The site on this target, a protein-tyrosine-phosphatase from Pseudomonadota, poses a mixed chemical problem. Aromatic and aliphatic side chains lie among charged groups and the exposed backbone of a loop, so a binder must cover the greasy surface while replacing the hydrogen bonds that polar atoms lose with water.

Target sequence: MKKNIDLKILFVCMSNTGRSPLAEAVLKSKLQEQQILEGVCVASAGLCLNEYGRGIDTRLKRIALSKGYFLDTHRSKGIISDDFENYDYILAMDWDNLAMLQRVCPKKYAHKLHLLMRFAQKSVNATLADPDDHGFRGYDVVLSGIEDACNGLVEVILDKVSKVA

Starting antibody Fv (VH and VL): VH: EVQLLESGGGLVQPGGSLRLSCAASGFTFSDYGMTWVRQAPGKGLEWVSSINSFTGTTYYADSVKGRFTISRDNSKNTLYLQMNSLRAEDTAVYYCAKDLEPTGPPGYFDLWGRGTLVTVSS VL: DIQMTQSPSSLSASVGDRVTITCRASQSIGYGLNWYQQKPGKAPKLLIYAASNLQSGVPSRFSGSGSGTDFTLTISSLQPEDFATYYCQQAESFLLTFGQGTKLEIK

Predicted structure:
Amino acid sequence: MKKNIDLKILFVCMSNTGRSPLAEAVLKSKLQEQQILEGVCVASAGLCLNEYGRGIDTRLKRIALSKGYFLDTHRSKGIISDDFENYDYILAMDWDNLAMLQRVCPKKYAHKLHLLMRFAQKSVNATLADPDDHGFRGYDVVLSGIEDACNGLVEVILDKVSKVA
Amino acid sequence: EVQLLESGGGLVQPGGSLRLSCAASGFTFSDYGMTWVRQAPGKGLEWVSSINSFTGTTYYADSVKGRFTISRDNSKNTLYLQMNSLRAEDTAVYYCAKDLEPTGPPGYFDLWGRGTLVTVSS
Amino acid sequence: DIQMTQSPSSLSASVGDRVTITCRASQSIGYGLNWYQQKPGKAPKLLIYAASNLQSGVPSRFSGSGSGTDFTLTISSLQPEDFATYYCQQAESFLLTFGQGTKLEIK
């Protein structure tokens, strides 16, 4: 009988045009390398709904592509109330994201809200700065932090697979 | 009856070793991050070491890195601190503390033990 | 390391006074700041987490505010049992740091 992980992960930042879609792409790539992507739903959403359906900054797409991460088809979307029930992990990029999520999240789902960088294995920082605040070099730093955290997420996911025996 | 209880403190000579234990009860120990914090007599609080609940990643203060090792045994609901190459400045009450994560934000310690005294003296 | 500087190091106040203790971080920590109370001979007790959230069982006379680098703990009407040392602690870095403490003496 084929074992199946039914795990759903939502990355959240303010606009869903930088940090969160990048994290989505990175985790999907790493799960594909481990051949477990089919068992995991990975998505991203934004907290600030200035404009739906926005693509990602061209510079970020180029930096991501140079590392093998594909963002061309991403279009920004807002978090919805059903997301708190439907996802198992809702991962914020910084304290502002977390505070906003805590304000709108039903109490019974609050245990799903975490800072993404808690999964990091090398970085000691709890947050990822908004790359728009730091220009081009900000994208490299954010990508490196996301890769670190996603490596930790993959280990947590693989541990869950080993226990479904 | 949620509690943390430290043990293993005592008098030790410089260069010696001790292992501290922290027994947890009344909560699901394996779910939470754990931390050691120390306080020298008459001084403030100093963070020593933490272990992450998600990945088991460990962190150390520069003052203890390479000498101290944090570990946990989830089957025994116990946190450990192995202290090697002890120095006089390691003399302190050692507290274990429970992180609010995952039910709250990380790095916030809502439950503390009563502490165990480590004295490093010739 | 992120250094935390508390002010004042000590203060005396009367029952009923409004007391303010400040904490400054050497760099922005967002809302990643706790306040603890420690009475003589006792373990620390969490008062405020994430800058402004009151921990369960803590009297409503305690409040926290601030973000970034500057944070404040306020006791709106000081009670005799509030004699203690107060510590701030940052959580932005997993290499945690505490402020040096503020000793509150009640006249």

Antibody residues carry the prefix H: or L: for the heavy or light chain, target residues carry none, and numbering is sequential along each chain. All structures and changes in binding described here are predictions, not measurements.

In the starting model, CDR-H2 lies against His114, Arg118 and Phe119, CDR-H3 reaches Trp95 and Arg118, and CDR-L3 follows the loop from Val124 to Thr127.

## Design 1

Do H:Thr55Trp, H:Pro102Ile and L:Leu95Pro together favour binding or disfavour it? They are predicted to disfavour it strongly.

Originally, H:Thr55 rests against Phe119 and Gly152, L:Leu95 meets Val124, and H:Pro102 only grazes His111, Leu113 and His114. The variant has no reliable pose. Tryptophan may crowd the space beside Gly152, or proline may distort CDR-L3, but the three effects cannot be separated.

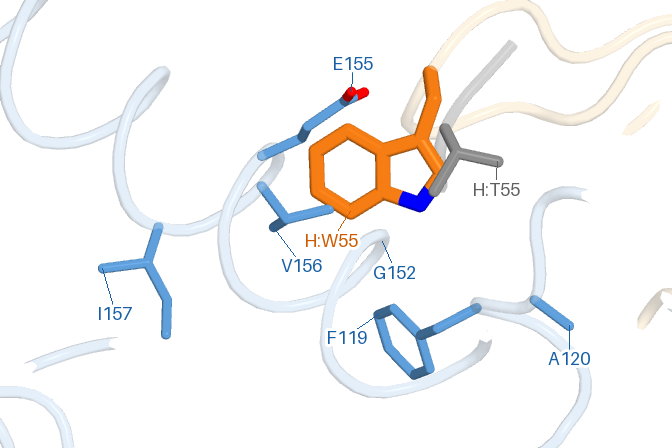
H:Thr55Trp laid onto the earlier pose near Phe119, Gly152 and Val156, with the old side chain gray, the new one orange and target residues blue. Each close-up shows one of several predicted models, with close polar atoms joined by dashes; the discussion ignores those that don't recur across predictions.

## Design 2

Is the variant with H:Glu101Gln, H:Pro102Lys and L:Phe94Val an improvement or a regression over the best design so far, still the starting one? A large regression, as modelled.

H:Glu101 forms a salt bridge with Arg118, which neutral glutamine cannot make. L:Phe94 covers Met117, Arg118 and Val124 to Ala126, a spread that valine is probably too short to match. Lysine also brings positive charge near Arg118. Any of these could explain why no convincing complex emerges.

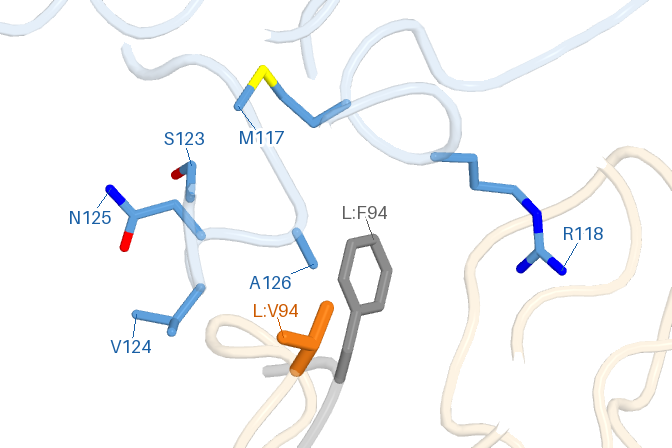
L:Phe94Val beside Met117, Arg118 and Ser123 to Ala126.

## Design 3

Does combining H:Tyr59Leu, L:Tyr31Phe and L:Leu95Phe retain, exceed or fall short of the starting design's binding? The prediction falls far short.

H:Tyr59 and L:Leu95 both touch Val124, while L:Tyr31 brushes Trp95 and Asp96. Reshaping two partners of one valine may spoil their fit, but the variant's placement is too uncertain to single out any mutation.

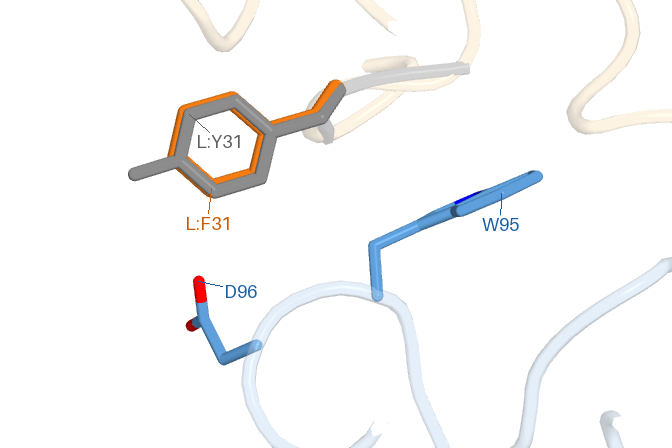
L:Tyr31Phe laid onto the earlier pose near Trp95 and Asp96.

## Design 4

Does L:Ser93Thr damage binding? It does; predicted binding suffers badly.

The serine scarcely reaches Val124, so its contacts do not explain why threonine leaves no dependable pose. However, its neighbours L:Glu92 and L:Phe94 form backbone hydrogen bonds with Ala126 and Val124. A larger side chain between them may disturb that alignment.

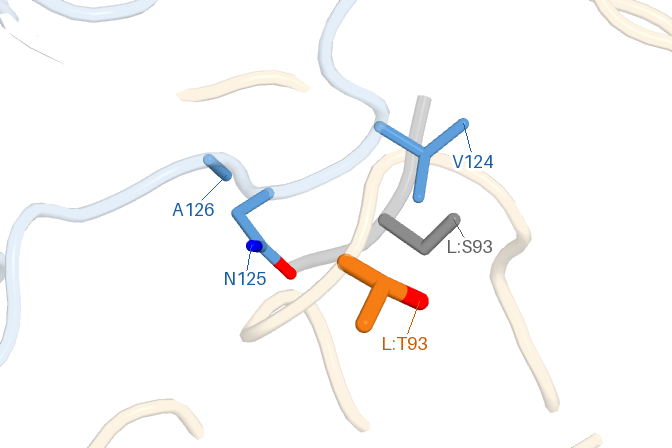
L:Ser93Thr near Val124, Asn125 and Ala126.

## Design 5

If H:Pro106Asn were built, would it beat the best design so far? Probably not; it is expected to be far worse.

The proline ring sits against Trp95, Leu115 and Arg118, supplying nonpolar surface while restraining CDR-H3. Asparagine is polar and more flexible, so it plausibly gives up both advantages. Its variant cannot be placed with confidence.

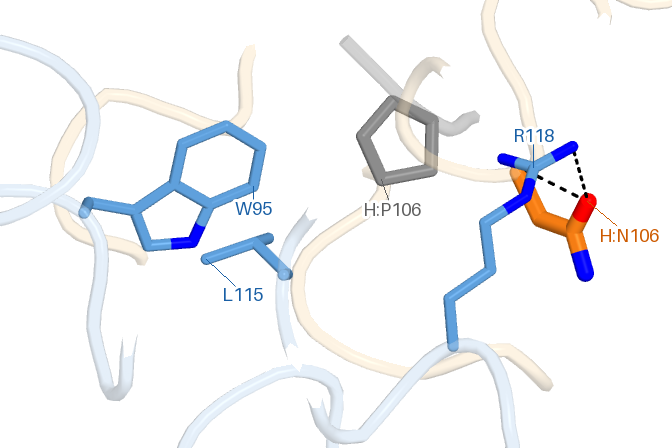
H:Pro106Asn among Trp95, Leu115 and Arg118.

## Design 6

Is L:Phe94Lys affinity-enhancing, affinity-reducing or neutral? It is computed to be strongly affinity-reducing.

This time the phenylalanine changes alone, and the model finds no secure pose. Lysine lacks the broad ring that lies between Met117, Arg118 and the Val124 loop, which is probably the main loss. Its positive charge beside the arginine may add to the cost.

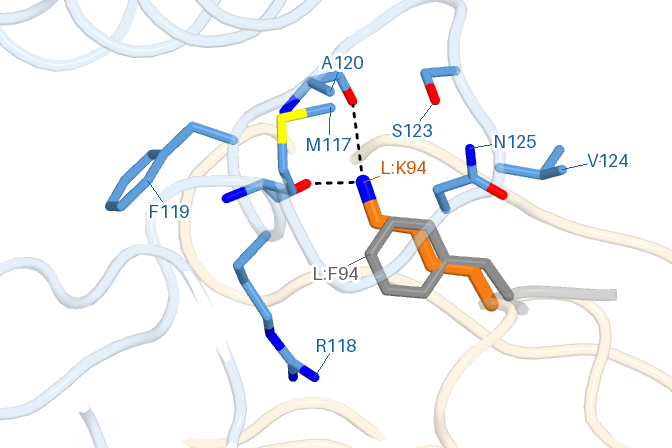
L:Phe94Lys near Met117, Arg118, Val124 and Asn125.

## Design 7

Do H:Pro105Gly, H:Tyr108Asp and L:Tyr31Phe together favour binding or disfavour it? The prediction is that they favour it, and all three are carried forward.

H:Pro105 and H:Tyr108 both give up contact with Trp95. Glycine, which has the backbone NH that proline lacks, now hydrogen-bonds through its main chain to Arg118, including the arginine's backbone. H:Asp108 finds no lasting partner. L:Phe31 settles against Trp95 and Ala99, which the tyrosine did not do, perhaps making up for the lost cover.

Elsewhere, H:Glu101 gains a hydrogen bond to His114 and H:Thr103 meets Phe119. H:Phe54 moves from His114 and Arg118 to Val156, and H:Asn52 loses its bond to the Arg118 backbone. The gain belongs to the combination; L:Tyr31Phe was also part of the much poorer design 3.

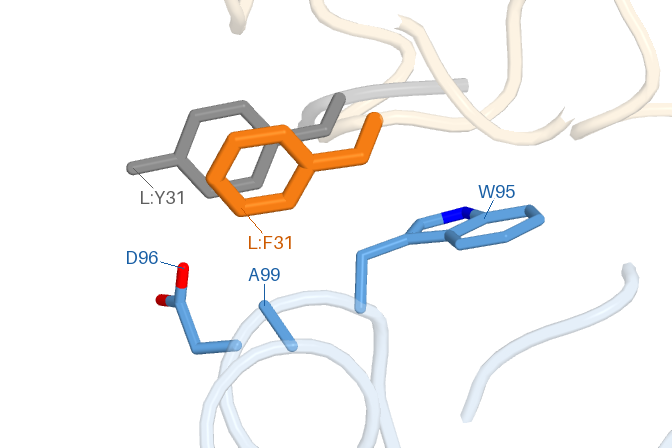
L:Tyr31Phe beside Trp95, Asp96 and Ala99.

## Design 8

Is H:Phe54Leu an improvement or a regression over design 7? A predicted regression.

Leucine touches Val156 and Asp159, just as phenylalanine does in this pose. L:Asn53 gains a hydrogen bond to Gln102, while H:Thr103 leaves Phe119. These contacts give no clear cause, although leucine may cover the helix less fully than a flat ring.

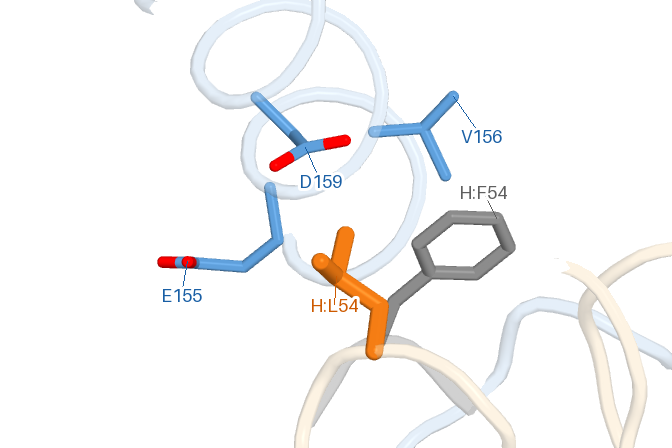
H:Phe54Leu near Glu155, Val156 and Asp159.

## Design 9

Does L:Phe94Leu retain, exceed or fall short of the binding of design 7? It falls far short in the model.

Here the phenylalanine spans Arg118 and Ser123 to Ala126, with its backbone bonded to Val124. Leucine keeps the hydrophobic character, yet yields no trustworthy pose. Taken with the lysine result, this suggests that the site needs the ring's size and shape.

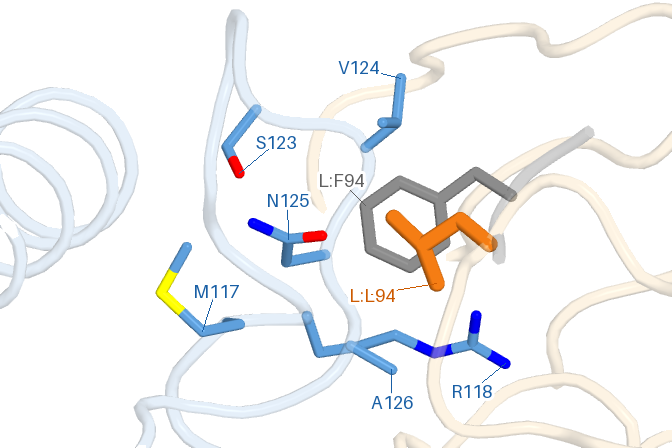
L:Phe94Leu beside Met117, Arg118 and Ser123 to Ala126.

## Design 10

Does H:Asp99Tyr damage binding? It does, and the computed loss is large.

The aspartate has no persistent target contact, whereas tyrosine lies against Arg118. H:Asn52 regains the Arg118 backbone, and H:Phe54 meets Arg118 and Phe119. However, the backbone pairing of H:Gly105 with Arg118 disappears, as do the contacts of H:Glu101 with His114 and H:Thr103 with Phe119. The bulky ring may displace CDR-H3, and it also removes a negative charge near the arginine.

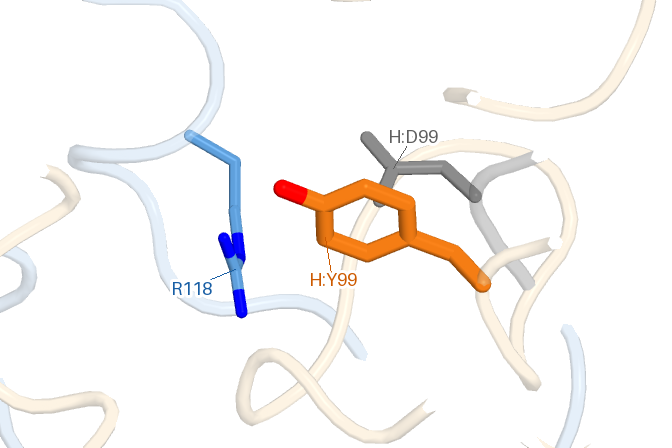
H:Asp99Tyr next to Arg118.

## Design 11

If L:Ser93Tyr were built, would it beat design 7? Probably not; its modelled binding is far poorer.

Serine makes only glancing contact with Val124 and Asn125, and with tyrosine the pose becomes unreliable. As with threonine, the contacts offer no direct explanation, but extra bulk may unsettle CDR-L3.

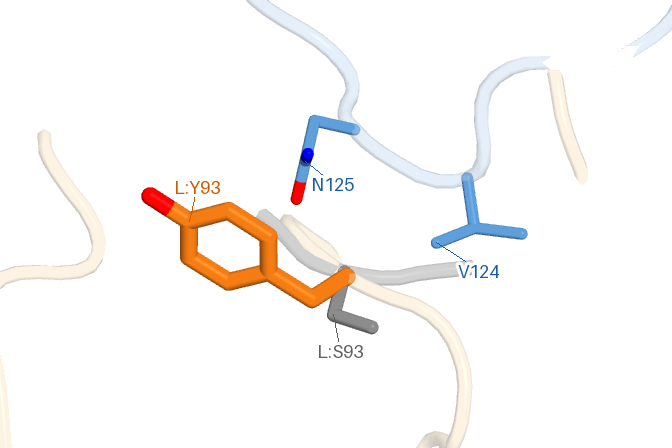
L:Ser93Tyr laid onto the earlier pose near Val124 and Asn125.

## Design 12

Is L:Ile29Ala affinity-enhancing, affinity-reducing or neutral? Affinity-reducing, by prediction.

Both residues hydrogen-bond to Trp95 through their backbone, so the contacts do not account for the decline. A side chain at this position commonly points inward to support CDR-L1, and shortening it may loosen the loop that presents L:Phe31.

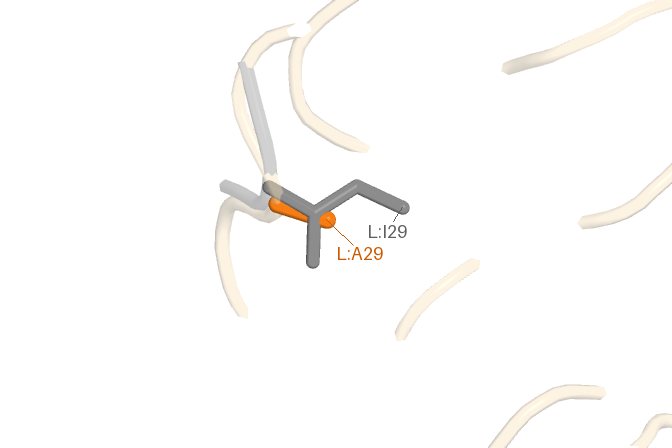
L:Ile29Ala, with no target residue close enough to be drawn.

## Design 13

Does H:Asp99Glu favour binding or disfavour it? It favours predicted binding, and this becomes the best design so far.

Glutamate forms a salt bridge with Arg118, apparently because one more methylene brings the carboxylate within reach. H:Asn52 recovers its bond to the Arg118 backbone, and H:Phe54 returns from Val156 to His114 and Arg118. H:Glu101 lets go of His114, and H:Thr103 of Phe119. Tyrosine also reached the arginine and caused several similar shifts, so a slender, negatively charged side chain seems to be what helps.

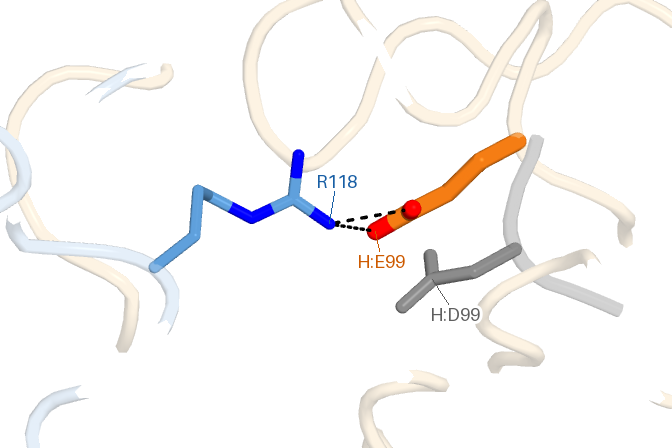
H:Asp99Glu next to Arg118.

## Design 14

Is H:Pro102Gly an improvement or a regression over design 13? A computed improvement, and the mutation is kept.

The proline's backbone hydrogen bond to His114 is lost, and glycine merely skims Ala110 and His111. The gains lie nearby: H:Thr103 trades packing against His111 and Leu113 for a backbone hydrogen bond to Gln102, and H:Gly104 pairs its backbone with that of Leu115. H:Thr55 also shifts from Phe119 to Gln121.

Glycine probably lets CDR-H3 bend into a better fit. Isoleucine and lysine would allow less freedom, though designs 1 and 2 tested them only alongside other mutations.

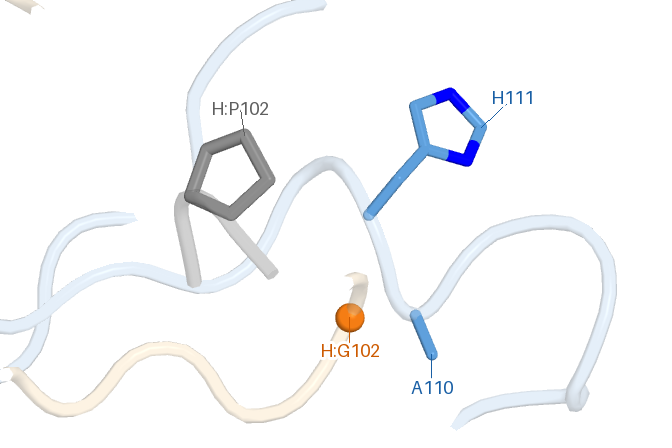
H:Pro102Gly near Ala110 and His111, with the old binder laid onto the new pose.

## Design 15

Does L:Ser93His retain, exceed or fall short of the binding of design 14? It is predicted to fall far short.

Histidine presses against Val124, which serine hardly reaches. Meanwhile, H:Tyr59 loses that same valine, and H:Thr55 and H:Thr57 lose Gln121. The added bulk may push the target loop away from CDR-H2, consistent with the poor results for threonine and tyrosine.

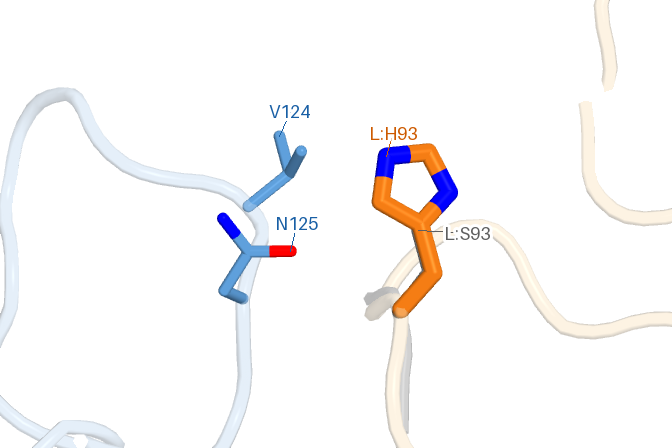
L:Ser93His near Val124 and Asn125.

## What the predictions favour

Design 14 is the best overall, with a confidently modelled interface and far better predicted binding than the start. It carries H:Asp99Glu, H:Pro102Gly, H:Pro105Gly, H:Tyr108Asp and L:Tyr31Phe.

Final sequence: VH: EVQLLESGGGLVQPGGSLRLSCAASGFTFSDYGMTWVRQAPGKGLEWVSSINSFTGTTYYADSVKGRFTISRDNSKNTLYLQMNSLRAEDTAVYYCAKELEGTGGPGDFDLWGRGTLVTVSS VL: DIQMTQSPSSLSASVGDRVTITCRASQSIGFGLNWYQQKPGKAPKLLIYAASNLQSGVPSRFSGSGSGTDFTLTISSLQPEDFATYYCQQAESFLLTFGQGTKLEIK

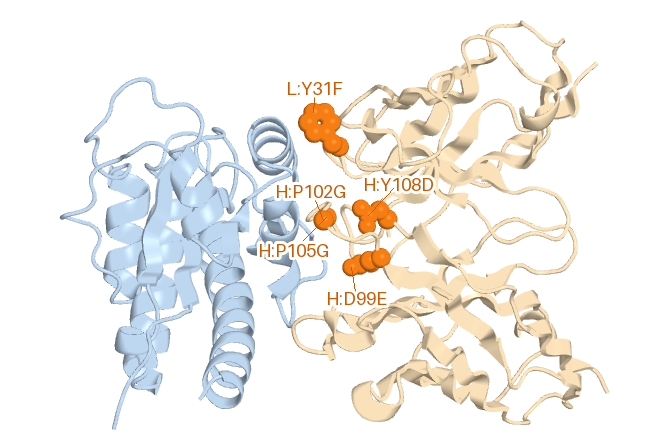
The final complex, with the target pale blue, the binder pale orange and side chains that differ from the start as orange spheres.

The predictions favour surrounding Arg118 with a glutamate at H:99, hydrogen bonds from H:Asn52 and the CDR-H3 backbone, and nonpolar cover from H:Phe54, H:Pro106 and L:Phe94. Glycine suits H:102 and appears to suit H:105, although that change was tested only in combination. Trp95 is met by H:Pro106, L:Phe31 and L:Glu92. The Val124 loop pairs with the CDR-L3 backbone, while H:Tyr59 and L:Leu95 flank the valine itself.

The models argue against replacing the rings at L:94 and H:54, putting a polar residue at H:106 or a bulky aromatic at H:99, trimming L:Ile29, or enlarging L:Ser93. At this site, an added contact seems to help only when the surrounding loops can keep a good fit.